# Side-chain swaps in a nanobody against a Roseobacteraceae histidine kinase

The target was a histidine kinase from Roseobacteraceae, possibly a single domain of it. The site was almost entirely helical, mixing hydrophobic side chains with polar and charged ones.

Target sequence: MTISESPSSVGSKMIDWAYVNGLRAGIGQDSFNEIVQVFFDETEDTLKRLEDAHRPIDITEELHFLQGSALNMGFVGFSAECRKSHDMSTDNADDMRHTAGLLATYAKSKTLFLSALSETGLR

Starting nanobody: EVQLQASGGGLVQPGGSLRLSCAASGITVSDNVMSWYRQAPGKQREVVATILSSRSTSYQDSVEGRFTISRDMAKNTVYLQMNSLKPEDTAVYFCNALRFQRPPGQYWGQGTQVTVSS

The predicted pose of the binder on its target:
């Protein structure tokens, strides 16, 4: 019995590796490392602001930023979650479960990203 | 609206020089990762040179020492000075801008043809 490739992972693709590998090859390893660190810093700062229950920020604008920035780094799964949260954000301003979901998806994406890159010596 | 206008290509003999220009509007070149890519017929697009917001530069091994990327913030323009050109440098050259900070984006210019032939 041959185990068929499951299509269930197509809709949950976390990292667009073809894009990421092309970007790394294109800009060089040192430049890629610098951009990755900027991406992590900006994304994690934004996620911290979304977690703060008493903050007076524009949640819609923050989610739009995360969506676009994540797409530019090939974090396609996280970007899709940001887009879904953005589309739903108009009616539920204090939904902490949505923020927790975004944080979990980002953490999983970052772990997969760093694990795959450690095979090439990137940190 | 963001536009990247690449120009400066042409026909040149081996050993010659060309300077490509990428004039930007709708973005500021110093706020973006600015790159020159090239694509030869039948080959994959590849990076040639990159200049970061920090002014750090990087080059493909085959062009290092011959090509120089730079920017002029008063003209909002990125340049690629190409010296000691070889037939292998023949390609369409593209300007690219990538931004991870607010607002995020990626933009491509139209290509400019560089042909190195005797």

Numbering runs sequentially along each chain, without an antibody scheme. Every structure and outcome here came from prediction, and none from an assay. Each mutant was compared with the parent sequence, meaning the best design up to that point.

## F100→Y

The first swap added a hydroxyl to F100 in the nanobody's CDR3, whose contacts were unknown because the starting design could not be placed reliably. The calculation disfavored it. Placement remained uncertain, leaving no structural explanation.

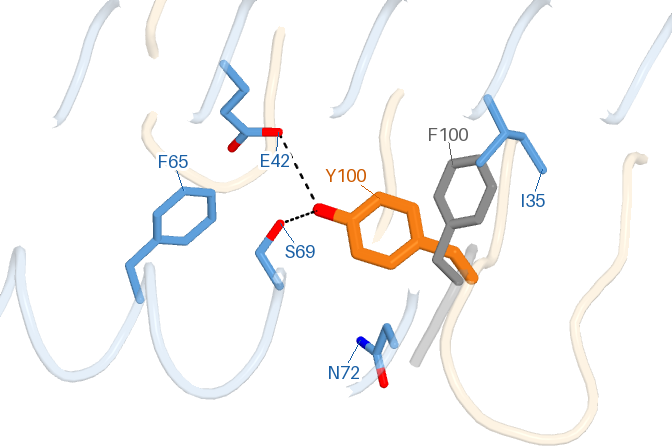
F100→Y near target I35, F65 and N72, with the old binder laid onto the new pose, the old side chain gray, the new one orange and target residues blue. Only one of the repeated predictions is pictured each time, with dashes for its possible hydrogen bonds; only those that persist from model to model count as bonds in the text.

## T50→L, S54→N and F100→H

This mutant combined two CDR2 swaps with histidine at 100, all at positions without known contacts. Predicted binding was weaker. Again no dependable pose emerged, and the starting design remained the parent sequence.

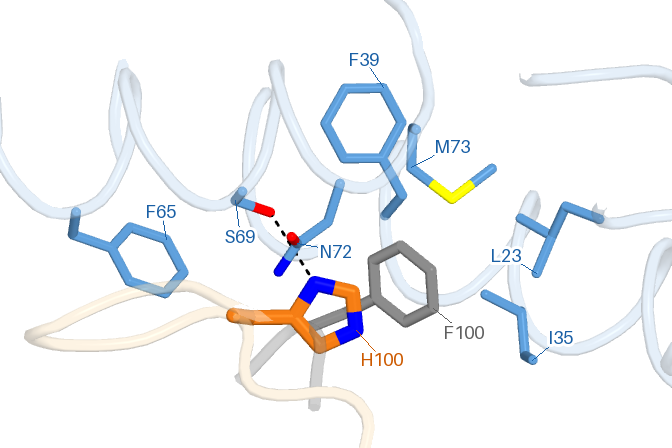
F100→H among target I35, F39, N72 and M73.

## T50→N, L98→N and F100→Q

Amides replaced T50 in CDR2 and the hydrophobic L98 and F100 in CDR3, none yet reliably positioned. The modelled interface improved, and this mutant became the parent sequence.

The nanobody now had a defined pose. Its N50 hydrogen-bonded to the backbone of target I27, N98 touched target I35 and hydrogen-bonded to N72, and Q100 lay against target I35, V38 and F39. The polar bonds may have fixed its orientation, though no swap was isolated here.

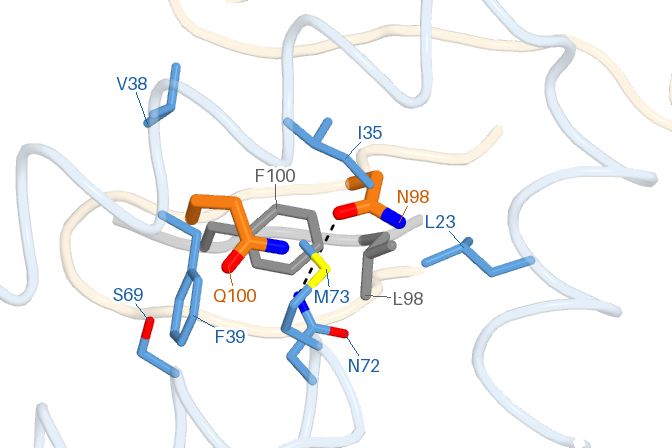
F100→Q and L98→N beside target I35, V38, F39 and N72.

## L52→Y, S53→K and R102→S

In CDR2, L52 rested on target D30, S31 and E34, while S53 hydrogen-bonded to E34 through backbone and side chain. In CDR3, R102 formed a salt bridge with target E62, hydrogen-bonded to T46 and leaned on F65, close to the like-charged R49. Replacing all three was predicted to be severely damaging. The pose became uncertain, perhaps because both loops were disturbed.

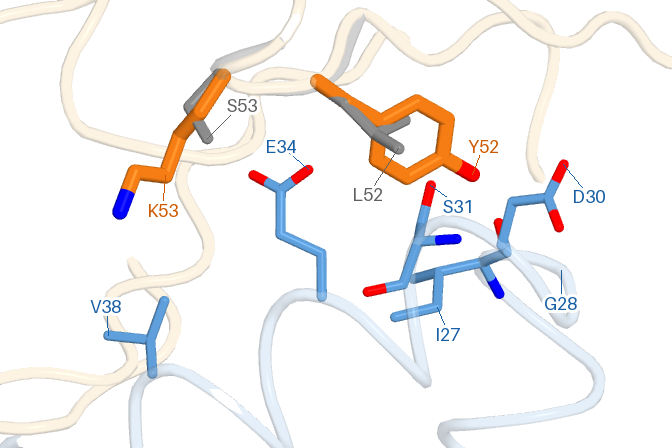
L52→Y and S53→K laid onto the earlier pose, near target D30, S31 and E34.

## S53→K

Here lysine alone replaced the nanobody serine that bonded to target E34. Predicted binding was much weaker, and the binder could no longer be placed. A neighbouring glutamate was not enough to make a positive charge useful; lysine was probably too long for this close approach.

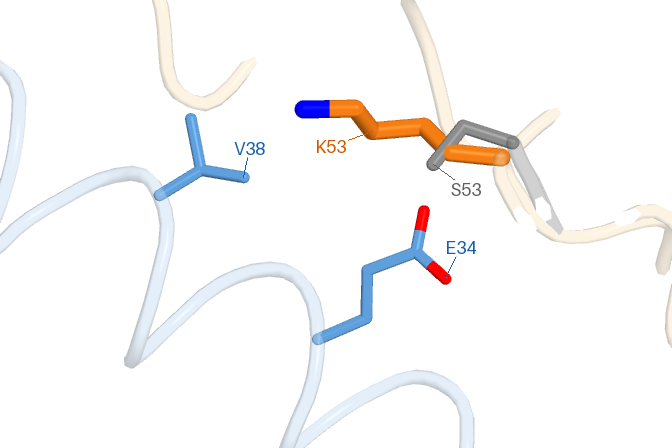
S53→K superimposed on the earlier pose, beside target E34 and V38.

## L52→S

Serine replaced the CDR2 leucine lying across target D30, S31 and E34. The calculation strongly favored this swap, and it was carried forward.

S52 kept contact with target S31 and gained a hydrogen bond to E34, while nanobody N50 gained one to S31. A small hydroxyl side chain probably suited this polar, acidic patch better than leucine, which covered polar groups without offering them a partner.

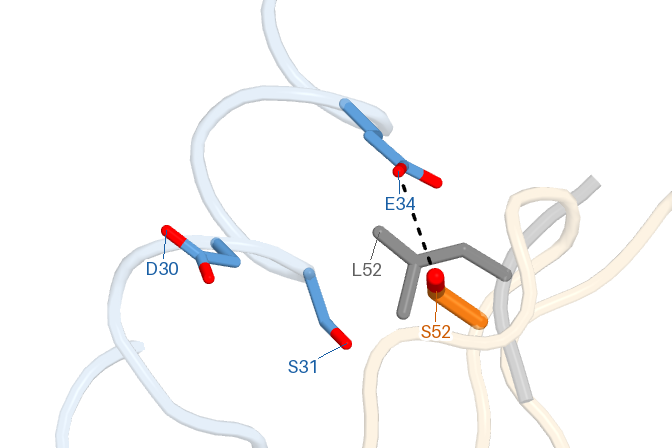
L52→S against target D30, S31 and E34.

## N50→A, S56→Y and Q100→Y

Nanobody N50 touched target I27 and hydrogen-bonded to S31 and the G26 and I27 backbone. S56, also in CDR2, bonded to target D30, and Q100 contacted target I35, V38 and N72. The triple mutant was predicted to bind far more tightly and became the parent sequence.

A50 and Y56 kept only packing, against target I27 and D30 respectively. Y100 nestled among target I35, F39, N72 and M73 and hydrogen-bonded to the N72 backbone. Nanobody S58 and Q101 picked up target I27 and E42 respectively, while V33 left target S31 and S53 lost its side-chain bond to E34.

Tyrosine plausibly filled a hydrophobic hollow while satisfying its hydroxyl, but the credit could not be divided. It had been disfavored at 100 in the starting design, so its value probably depended on surrounding residues.

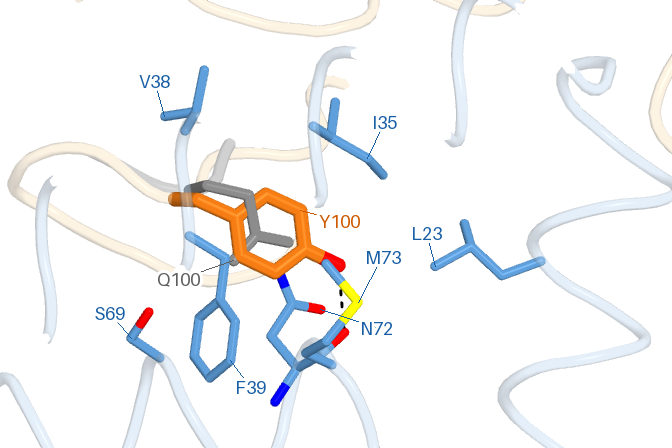
Q100→Y among target I35, F39, N72 and M73.

## S53→I, P104→S and Q106→Y

Nanobody S53 retained its backbone bond to target E34. In CDR3, P104 sat against target F65, G68 and S69, and Q106 hydrogen-bonded to target Y19. With these three swapped, the modelled interface deteriorated sharply. No reliable pose remained; crowding at 53 or loss of proline's rigidity could have contributed.

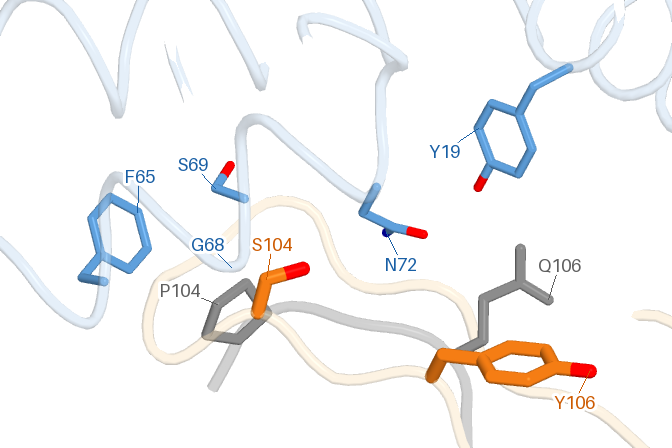
P104→S and Q106→Y laid onto the earlier pose, near target Y19, F65 and S69.

## S53→R, R99→Q and R102→L

This mutant changed nanobody S53 and R99, whose backbones bonded to target E34 and N72 respectively, and R102, the partner of target E62. It was heavily disfavored by the calculation, and its placement was unresolved. Leucine could not preserve the salt bridge, though a long side chain at 53 might have been enough to explain the result.

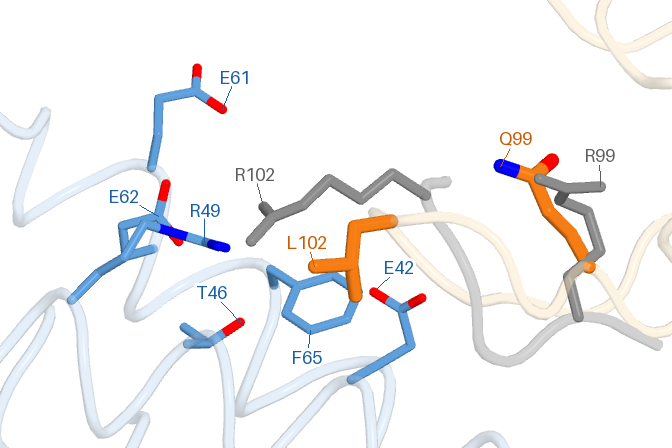
R102→L and R99→Q overlaid on the earlier pose, with target T46, R49, E62 and F65.

## S53→Y, R102→I and Q106→S

The swaps replaced the nanobody residues bonded to target E34, to E62 and T46, and to Y19. The mutant was predicted to bind much more weakly. Without a trustworthy pose, added bulk in CDR2 and lost polar bonds in CDR3 were both possible causes.

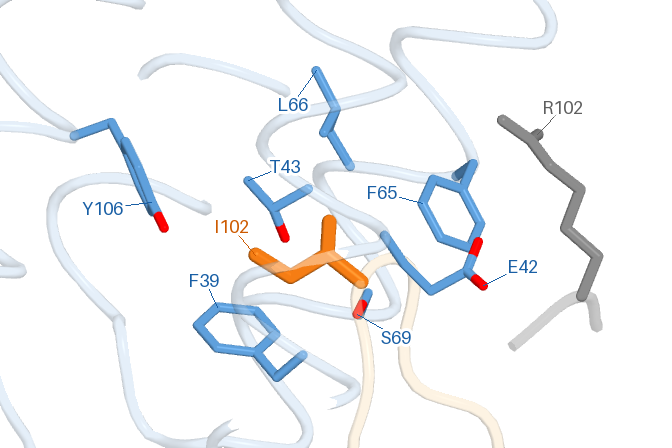
R102→I laid onto the earlier pose, near target F39, E42 and F65.

## R99→E, Q101→H and P104→L

Within CDR3, R99 made a backbone bond to target N72, Q101 touched target E42, and P104 met the target helix around G68. Swapping them together was predicted to be highly damaging. The pose was unclear, so charge reversal at 99 and altered loop shape remained only candidate explanations.

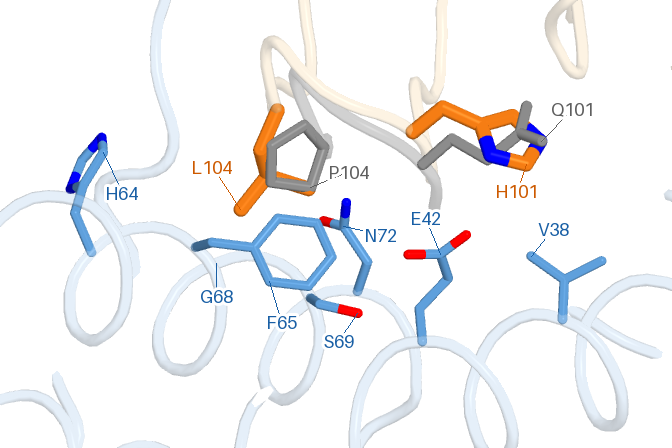
P104→L and Q101→H near target E42, F65, G68 and S69.

## R99→K, P104→V and Q106→R

These CDR3 swaps kept the positive charge at 99, by target N72, and replaced the residues contacting target F65 and Y19. Predicted binding fell steeply, and no clear docking survived. Every mutant lacking P104 had fared badly, hinting that its ring shaped the loop, but it was never changed alone.

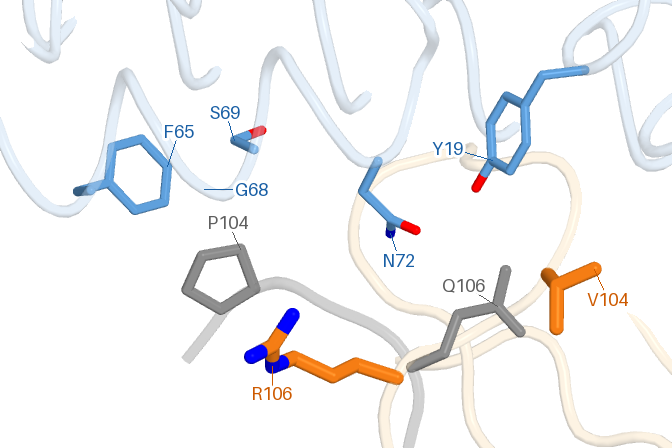
P104→V and Q106→R superimposed on the earlier pose, beside target Y19, F65 and G68.

## S52→I, N98→L and Y100→F

Hydrophobic residues replaced nanobody S52, which hydrogen-bonded to target E34, and N98 and Y100, which both bonded to target N72. The modelled interface deteriorated greatly. The binder had no settled position, plausibly because none of the new side chains could supply those bonds.

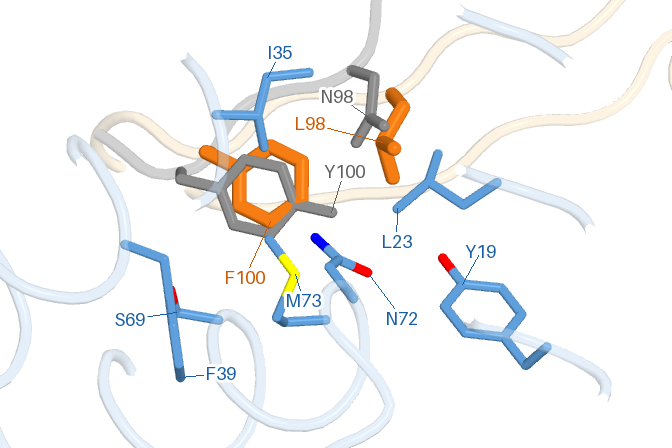
Y100→F and N98→L among target I35, F39, N72 and M73.

## N98→L

On its own, this swap restored the original CDR3 leucine in place of the asparagine bonded to target N72. The calculation strongly disfavored it.

This time the pose held. L98 touched target N72 without a hydrogen bond. Nanobody Y100 gained contact with target V38 but lost F39 and its bond to the N72 backbone, and S53 lost its backbone bond to target E34. Since leucine and asparagine are similar in size, the amide probably mattered by aligning both loops.

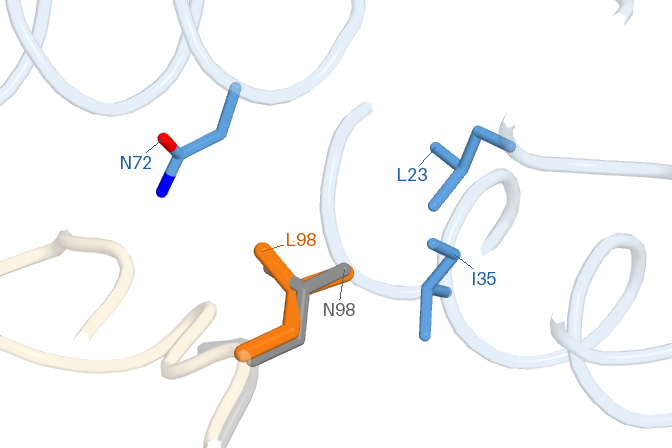
N98→L beside target L23, I35 and N72.

## S52→Y, Y56→S and N98→L

Leucine at 98 was combined with swaps of nanobody S52, which met target S31 and E34, and Y56, which lay on target D30. Predicted binding was far weaker, with no credible pose. N98→L had been damaging alone, so the CDR2 swaps could not be judged separately.

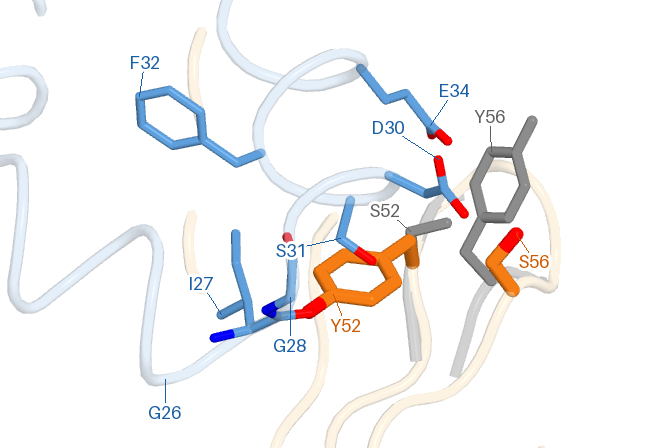
S52→Y and Y56→S laid onto the earlier pose, near target D30, S31 and E34.

## What this target wants from a binder

The best design carried T50→A, L52→S, S56→Y, L98→N and F100→Y. It had a confidently modelled interface and was predicted to bind far more tightly than the start.

Final nanobody: EVQLQASGGGLVQPGGSLRLSCAASGITVSDNVMSWYRQAPGKQREVVAAISSSRYTSYQDSVEGRFTISRDMAKNTVYLQMNSLKPEDTAVYFCNANRYQRPPGQYWGQGTQVTVSS

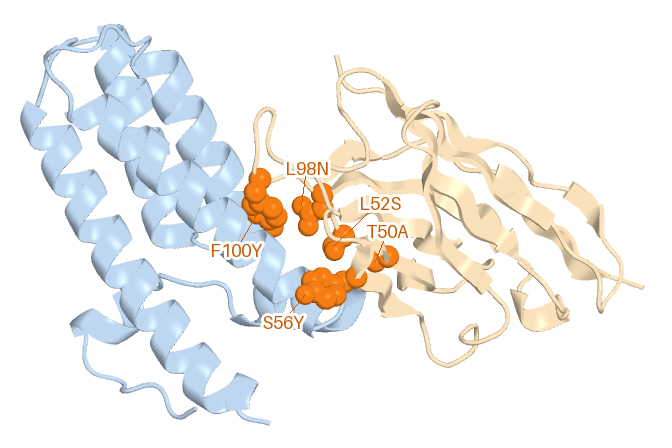
The final complex, with the target pale blue, the binder pale orange and side chains that differ from the start as orange spheres.

The predictions favored small polar residues at nanobody 52 and 53, facing target E34, and asparagine at 98, bonded to target N72. Single swaps supported each preference.

As a group, they also favored alanine at 50 against target I27, tyrosine at 56 against D30, and tyrosine at 100 among target I35, F39 and M73. Nanobody R102, P104 and Q106 extended the interface to target E62, F65 and Y19 and appeared worth keeping, although they were only changed in combinations.

The calculations argued against leucine at 52 or 98 and against lysine, and probably any bulky residue, at 53. The favored arrangement was an aromatic ring on the hydrophobic patch, with compact hydrogen-bonding side chains at its polar edges.